Nanobody variants against a DUF4258 domain-containing protein

The site on this DUF4258 domain-containing protein from Gammaproteobacteria posed a problem of mixed chemistry. Several arginines and an aspartate lay among aromatic rings, a proline and aliphatic side chains. A binder had to cover the nonpolar surfaces without cutting charged groups off from water and leaving them unpaired.

Target sequence: MRPDCSSVIFSGHAVTRMFERSITKEEVMKAVALGEVIRFYPDDRPHPSYLMLWKGQGRVLHVVLARDEGTGACYIITVYQPSLEIWDSDYRNRRK

Starting nanobody (VHH): QVQLQESGGGLVQPGGSLRLSCAASGFNIEEYQMYWVRQAPEKGLEWVSTIFGFGGNPYYKDSVKGRFTVSRDNAKNTLYLQMNSLKPEDAAQYYCATSDYEGGREYYRGQGTQVTVSS

A model of the two together, with the target as the first chain:
Amino acid sequence: MRPDCSSVIFSGHAVTRMFERSITKEEVMKAVALGEVIRFYPDDRPHPSYLMLWKGQGRVLHVVLARDEGTGACYIITVYQPSLEIWDSDYRNRRK
Amino acid sequence: QVQLQESGGGLVQPGGSLRLSCAASGFNIEEYQMYWVRQAPEKGLEWVSTIFGFGGNPYYKDSVKGRFTVSRDNAKNTLYLQMNSLKPEDAAQYYCATSDYEGGREYYRGQGTQVTVSS
């Protein structure tokens, strides 16, 4: 199920990680809008959370967000470029 | 290595107060989403509270909102749960927890601390 985000709010943790990793707000917004949901955690509290995969412009991003189902606001928890040391070549599954 | 150790549980009367502590090591609690969860006998694990990293907003289960306050002391790397106006239904083993979102989501929690409310 795709998150239908009526607004996007960046946590301080996410902003810090974006700065450290040279990831732009524009890239995150594209990942939220156009990315593939590769994990959905409906039982996360206070809000269900999503792991988004986005491939574009020579980059691969994972974006972790939580969506407030009451307001439609999506909170960006963190953003990173997935490492092939951890993830399979498709960036969808963890390596064993 | 990530470790979480809860303490501060005990026996209280209805209406009483307790403050639970969760000492963390192996990571900086300021940066991570931290949780309190609880489990009563013969019941499943129940979410109580979440506090987001870097000064993020706290959230509470409806039944504890207004009575429980989550906070942290970054210098001591310790998470707290202040529980006021305790009710018999709050009696449970309380755990603090966190997850590592960037590694494909690993959950960590401690051994828990027991809260008993006598009726």

All structures and outcomes here were computed, and none was measured. Residues are numbered sequentially along each chain, without an antibody scheme. Each variant was made by editing the incumbent, the best binder so far.

1. Binder Tyr35 went to Val, Phe54 to His and Gly103 to Ile. Tyr35 had grazed target Arg45, Phe54 had lain against target Gly12 and His13, and the Gly103 backbone had hydrogen-bonded to target Arg94. Following these edits, the complex was predicted to be less stable. No reliable pose emerged, so the cost of trimming two aromatic side chains could not be separated from that of enlarging the glycine.

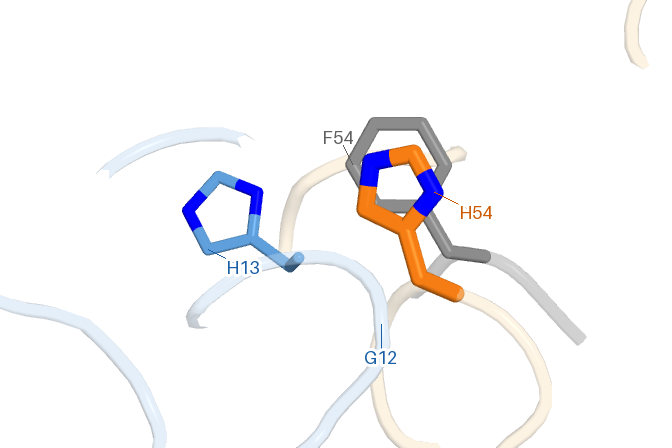
Phe54 to His beside target Gly12 and His13, with the old side chain gray, the new one orange and target residues blue. Dashes in these pictures mark polar contacts in a single prediction; only those that persist from model to model count as bonds in the text.

2. Gly103 in the binder's CDR3, whose backbone bonded to target Arg94, was changed to Asp. Versus the incumbent, this variant was computed to be the weaker binder. Its placement was uncertain. Despite the nearby arginine, a carboxylate may have been costly to bury beside target Ile86 and Trp87.

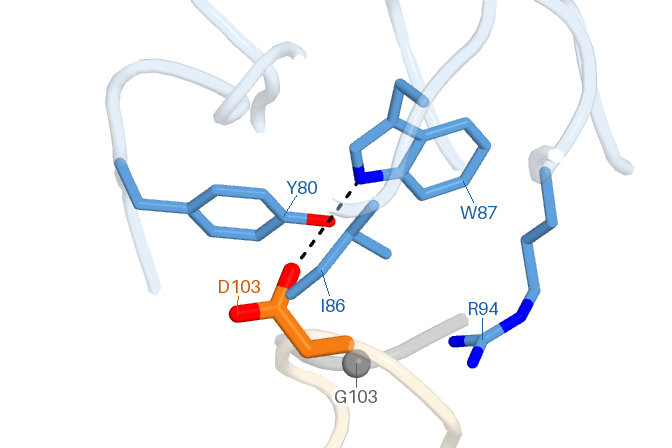
Gly103 to Asp, with target Tyr80, Ile86, Trp87 and Arg94.

3. CDR3 took three edits: Tyr101 to Phe, Gly104 to Arg and Arg105 to Ser. On the target, Tyr101 had covered Val64 and Ile77, Gly104 had brushed Trp87 and Arg94, and Arg105 had engaged Tyr41, Asp44 and Ser49. Their predicted effect was to weaken binding. No dependable pose was found. Losing the salt bridge to Asp44 and adding a cation near Arg94 were both plausible causes.

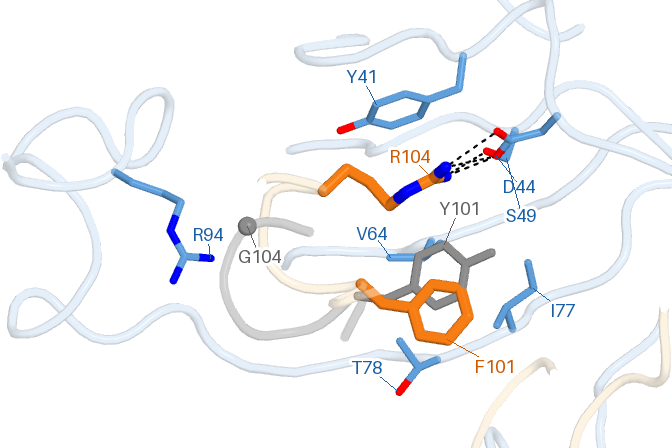
Tyr101 to Phe and Gly104 to Arg, with target Val64, Ile77 and Arg94.

4. Binder Gly103, the backbone partner of target Arg94, became Pro. Taken alone, the prediction suggested that this variant might well bind as tightly as the incumbent, which was kept. Proline rested against target Ile86 and gave up the hydrogen bond, perhaps an even trade.

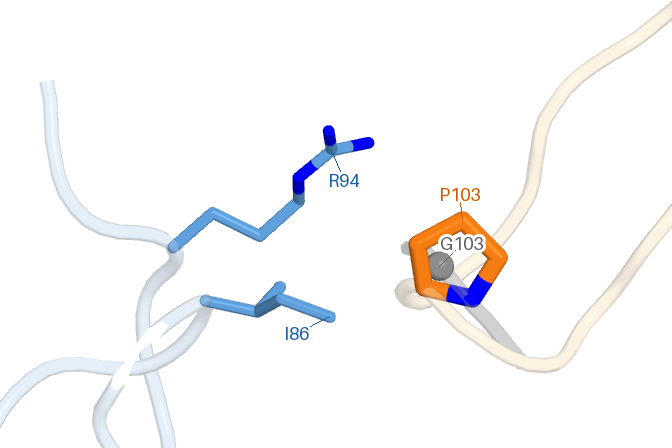
Gly103 to Pro, with target Ile86 and Arg94.

5. Binder Glu102 became Phe. The glutamate had paired with target Arg21, hydrogen-bonded to target Thr78 and leaned on both Thr78 and Tyr80. In a word, the predicted result was worse. The variant could not be placed confidently, probably because a phenyl ring could replace neither polar interaction.

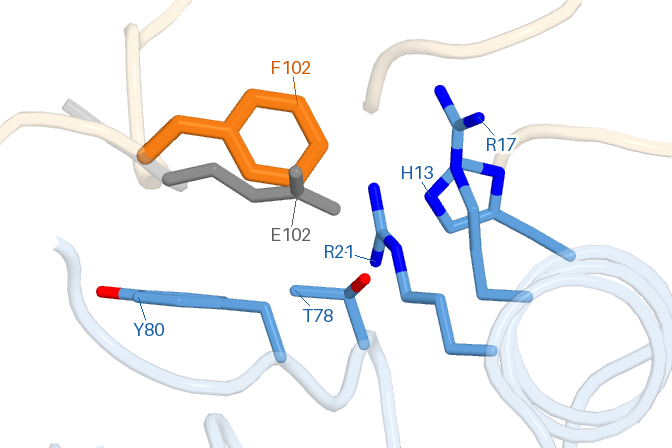
Glu102 to Phe, with target Arg17, Arg21, Thr78 and Tyr80.

6. Binder Ser99, a CDR3 residue with no lasting target contact, became Ile. This variant was expected to show far stronger binding and became the incumbent. Ile99 made no steady contact either, but binder Tyr32 now lay against target His13. The branched side chain may have helped organize the loops, although the contacts alone did not explain so large a gain.

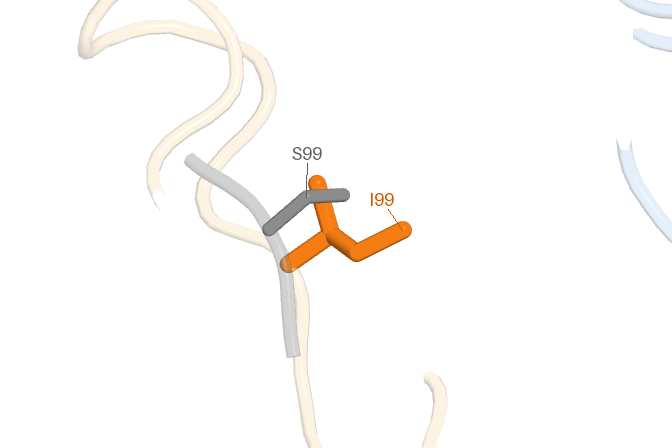
Ser99 to Ile, with no target residue close enough to draw.

7. Binder Arg105, which lay along target Tyr41 and formed a salt bridge with target Asp44, became Leu. Following this edit, the modelled complex was far less stable. It had no trustworthy pose. Leucine offered nonpolar surface but presumably lacked the reach and charge to satisfy the aspartate.

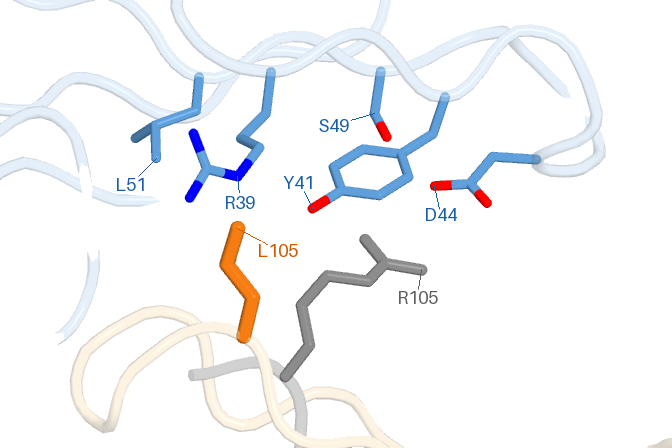
Arg105 to Leu, with target Tyr41, Asp44 and Ser49.

8. Binder Phe52 went to Pro, Tyr101 to Phe and Arg105 to Leu. Their target partners had been, respectively, Pro46, Val64 with Ile77, and Tyr41 with Asp44. Versus the incumbent, this was predicted to be a much weaker binder. Its contacts could not be assigned. Leu105 had been damaging alone and could have accounted for the loss, leaving the other edits unjudged.

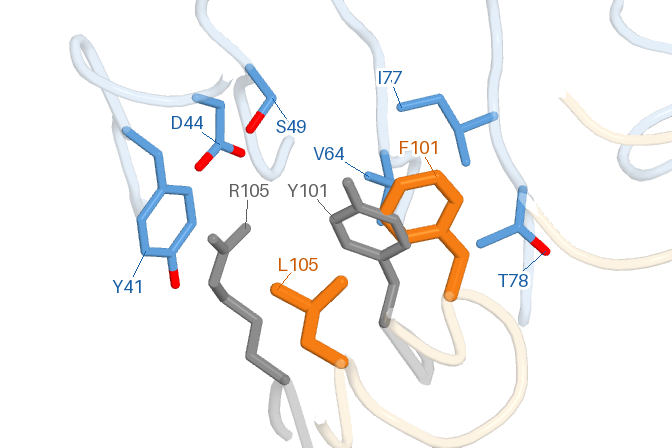
Arg105 to Leu and Tyr101 to Phe, laid onto the earlier design's pose, with target Tyr41, Asp44, Val64 and Ile77.

9. Thr50 in the binder's CDR2, which sat against target Pro46, became Glu. What this did to computed binding was weaken it greatly. No convincing pose remained. A longer, charged side chain probably fitted poorly where binder aromatics gathered around the proline, even with target Arg45 nearby.

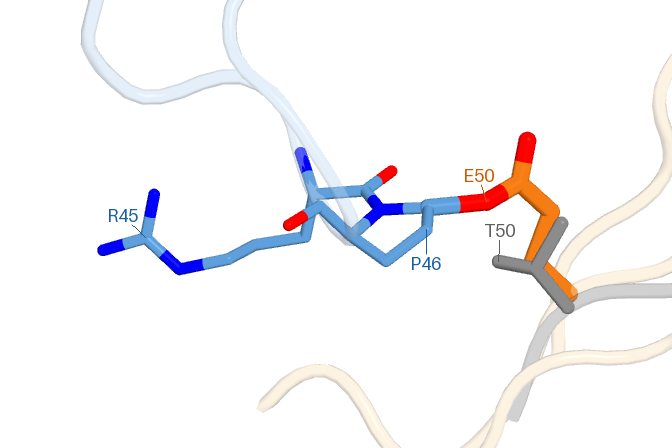
Thr50 to Glu, with target Arg45 and Pro46.

10. Binder Glu31 went to His, Glu102 to Trp and Arg105 to Phe. The old residues had formed salt bridges with target Arg17, Arg21 and Asp44, respectively. On this prediction alone, the variant might well bind far less tightly than the incumbent. Its position was unresolved. Exchanging complementary charges for rings likely left the target's charged groups without partners.

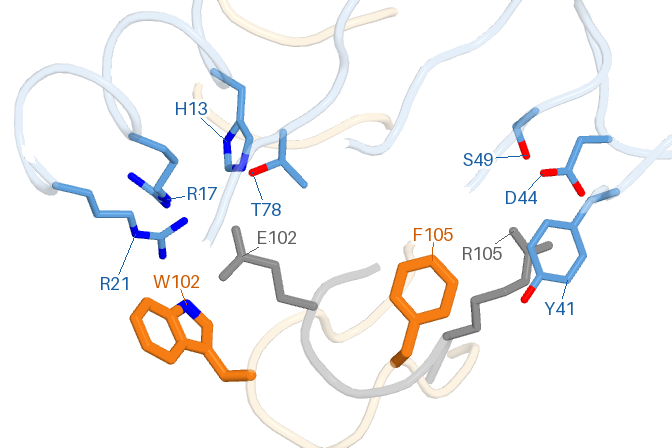
Arg105 to Phe and Glu102 to Trp, laid onto the earlier design's pose, with target Arg21, Tyr41, Asp44 and Thr78.

11. Binder Gly103, by now only skimming target Arg94, became Ala. The one-word summary of the prediction was neutral, and the incumbent stayed. The Ala103 backbone hydrogen-bonded to Arg94. There seemed to be room for a methyl group, but no net benefit.

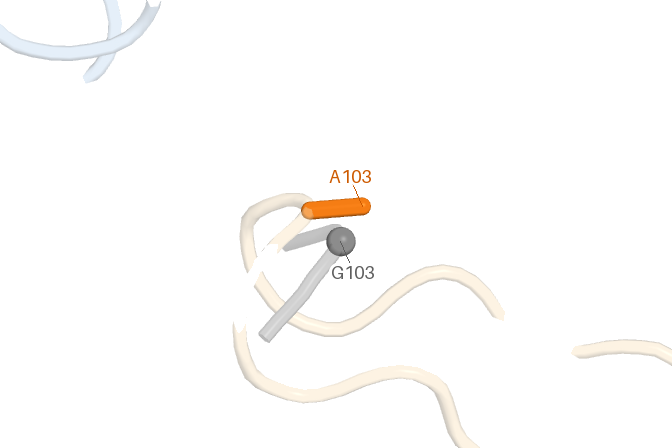
Gly103 to Ala, with no target residue near enough to be drawn.

12. Binder Gly104, in glancing contact with target Arg94, became Asp. Binding was expected to be on par with the incumbent, so the edit was not kept. Asp104 leaned on Arg94 without forming a salt bridge, suggesting that merely bringing opposite charges close earned little.

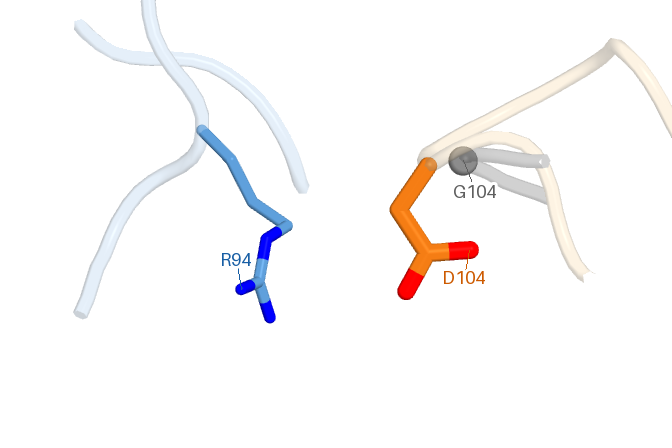
Gly104 to Asp, with target Arg94.

13. Binder Tyr32 went to Arg, Tyr59 to Phe and Arg105 to Lys. On the target, Tyr32 had touched His13, Tyr59 had touched Pro46, and Arg105 had engaged Tyr41 and Asp44. After these edits, the predicted complex was less stable. Lys105 kept both partners, Phe59 added target Tyr75, and binder Tyr101 gained contact with Tyr41 and a hydrogen bond to Asp44. Arg32, however, scarcely reached His13. That loss may have outweighed the gains, though no edit was isolated.

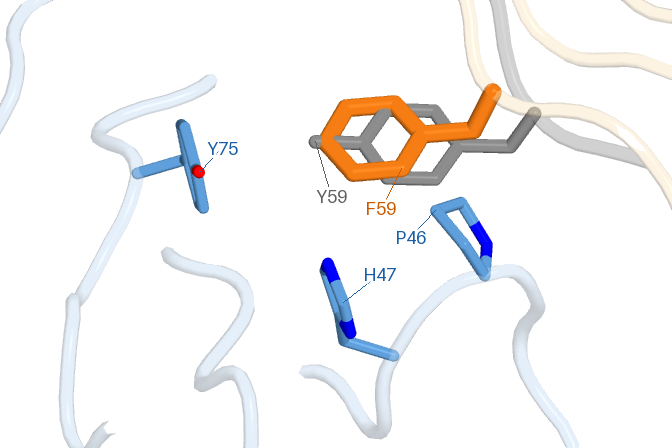
Tyr59 to Phe, with target Pro46, His47 and Tyr75.

14. Binder Tyr101, which covered target Val64 and Ile77, became Ile. Against the incumbent, this was modelled as by far the weaker binder. No pose was credible. Hydrophobicity alone seemed insufficient for this patch, which may have needed the length and flat face of a ring.

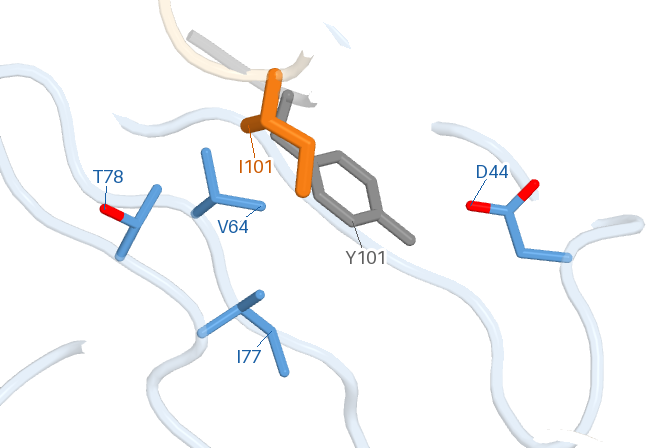
Tyr101 to Ile, with target Asp44, Val64, Ile77 and Thr78.

15. Binder Glu102 went to Asp, Gly104 to Val and Tyr107 to Glu. Glu102 had engaged target Arg21, Thr78 and Tyr80, Gly104 had grazed target Arg94, and Tyr107 had lacked a steady partner. The edits strengthened predicted binding, and all were carried forward. Asp102 kept Arg21 and Thr78, left Tyr80, and added a salt bridge to target Arg17 and a hydrogen bond to target His13. Val104 nestled against target Ile86, Trp87 and Arg94, and the binder's Gly103 backbone bonded to Trp87. Glu107 made no lasting contact. The shorter acid may have fitted the basic helix better, but the credit could not be divided.

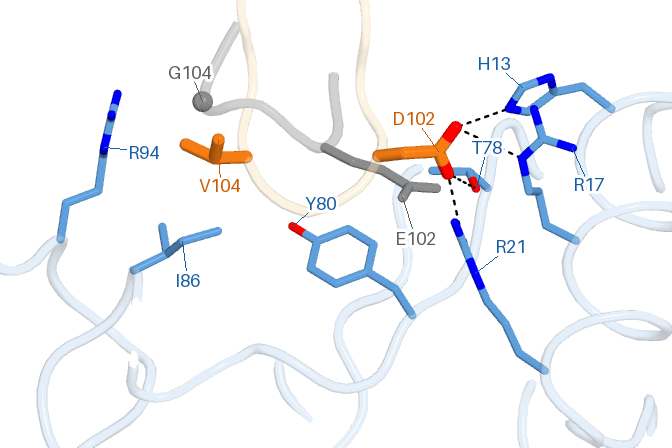
Glu102 to Asp and Gly104 to Val, with target His13, Arg17, Arg21, Thr78, Ile86 and Arg94.

16. Binder Phe52 went to Thr, Phe54 to Gly and Gly103 to Pro. The rings had covered target Pro46, Gly12 and His13, and the glycine backbone had bonded to target Trp87. Judged by its model, the variant might well bind less tightly. Thr52 and Gly54 held no steady contacts, while Pro103 made backbone hydrogen bonds to target Tyr80 and Trp87 and replaced binder Val104 against target Ile86. Binder Asp102 gained Tyr80 but lost its bonds to target His13 and Arg17. Stripping the CDR2 rings was the likelier cause, since Pro103 had been neutral in an earlier background.

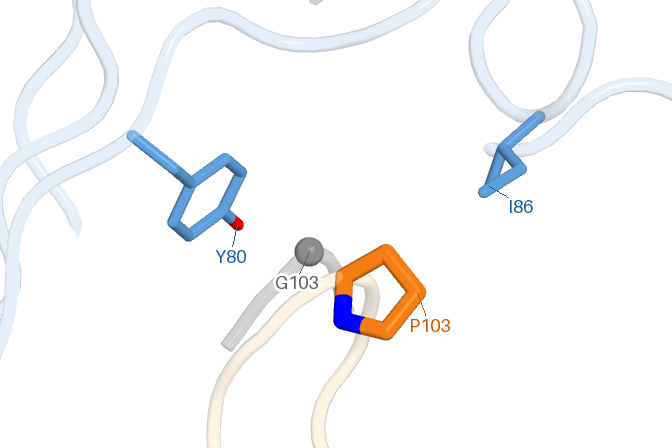
Gly103 to Pro, with target Tyr80 and Ile86.

17. Binder Glu31 went to Lys, Tyr59 to Asn and Gly103 to Ala. On the target, Glu31 had bonded to His13 and Arg17, Tyr59 had rested on Pro46, and Gly103 had bonded to Trp87. Summed up briefly, the prediction was far worse. Lys31 kept only the backbone bond to His13, Asn59 still met Pro46, and Ala103 merely brushed target Tyr80 and Trp87. Binder Glu106 also lost its salt bridge to target Arg94. Repulsion between Lys31 and Arg17 may have contributed, as may the missing ring at 59.

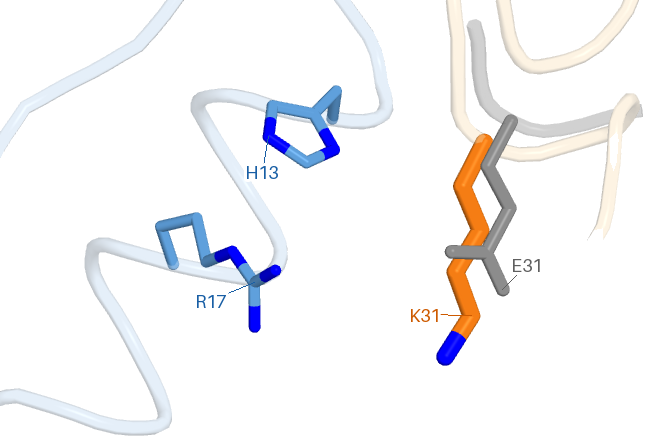
Glu31 to Lys, with target His13 and Arg17.

18. Binder Tyr101 went to Ser, Gly103 to Val and Val104 to Leu. On the target, Tyr101 had covered Val64 and Ile77, Gly103 had bonded to Trp87, and Val104 had touched Ile86, Trp87 and Arg94. The variant was expected to show much weaker binding. Ser101 retained only Val64 and Leu104 only Arg94. Val103 met Ile86 and bonded through its backbone to target Tyr80, while binder Phe52 picked up Ile77. Losing the tyrosine ring was a likely cause, consistent with variant 14.

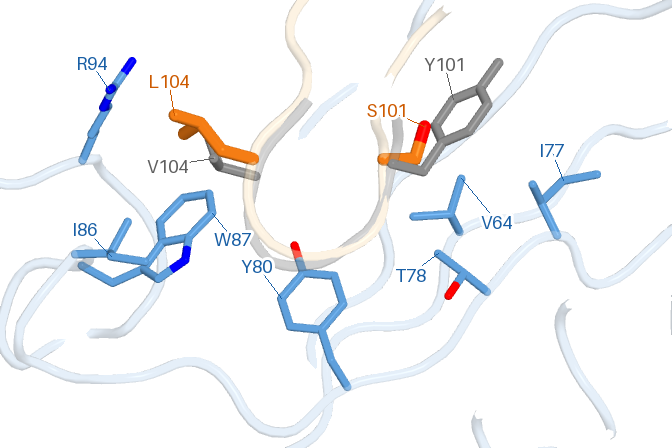
Tyr101 to Ser and Val104 to Leu, with target Val64, Ile77, Ile86, Trp87 and Arg94.

19. Binder Glu31 went to Asp, Asp100 to Asn and Val104 back to Gly. Glu31 had bonded to target His13 and Arg17, Asp100 had lacked a steady partner, and Val104 had touched target Ile86, Trp87 and Arg94. Following these edits, the complex was predicted to be more stable, and the variant became the incumbent. Asp31 kept the backbone bond to His13 but lost the salt bridge, Asn100 made no lasting contact, and Gly104 only skimmed the target. Binder Arg105 gained a backbone hydrogen bond to Arg94. CDR3 may have settled more comfortably, but the contacts did not clearly explain the gain.

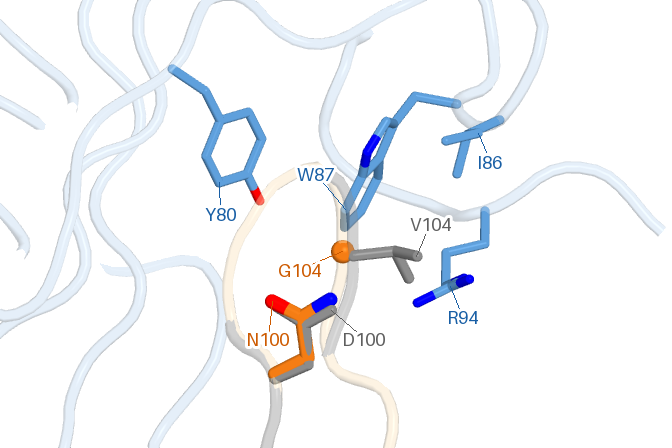
Val104 to Gly and Asp100 to Asn, with target Tyr80, Ile86, Trp87 and Arg94.

Variant 19 was the best design overall and was predicted to bind far better than the start. It carried Glu31 to Asp, Ser99 to Ile, Asp100 to Asn, Glu102 to Asp and Tyr107 to Glu.

Final sequence: QVQLQESGGGLVQPGGSLRLSCAASGFNIEDYQMYWVRQAPEKGLEWVSTIFGFGGNPYYKDSVKGRFTVSRDNAKNTLYLQMNSLKPEDAAQYYCATINYDGGREEYRGQGTQVTVSS

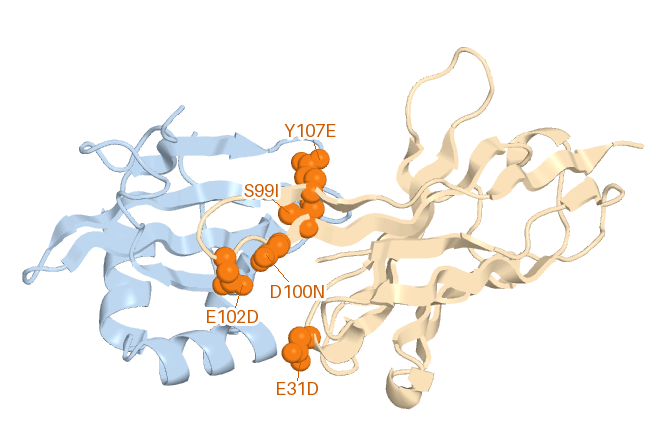
The final complex, with the target pale blue, the binder pale orange and side chains that differ from the start as orange spheres.

The predictions favored a binder whose CDR3 presented an aromatic ring at 101 over target Val64 and Ile77, an acid at 102 toward target Arg21 and Thr78, and a long cation at 105 against target Tyr41 and Asp44. Binder Glu106 added a salt bridge to target Arg94. Ile at binder position 99 gave the only improvement traceable to one edit, apparently indirectly. Binder positions 103 and 104 tolerated some substitutions, though glycine sufficed at both.

Outside CDR3, the favored binder surrounded target Pro46 with Trp47, Phe52, Tyr59 and a small, uncharged Thr50, and met target His13 with Tyr32, Phe54 and the backbone of an acidic residue 31. The predictions disfavored Glu at 50, Asp at 103, a nonaromatic residue at 101, and hydrophobic replacements for the charges at 102 and 105. On the weaker evidence of combined edits, they also disfavored a cation at 31 or 32 and the removal of the CDR2 rings.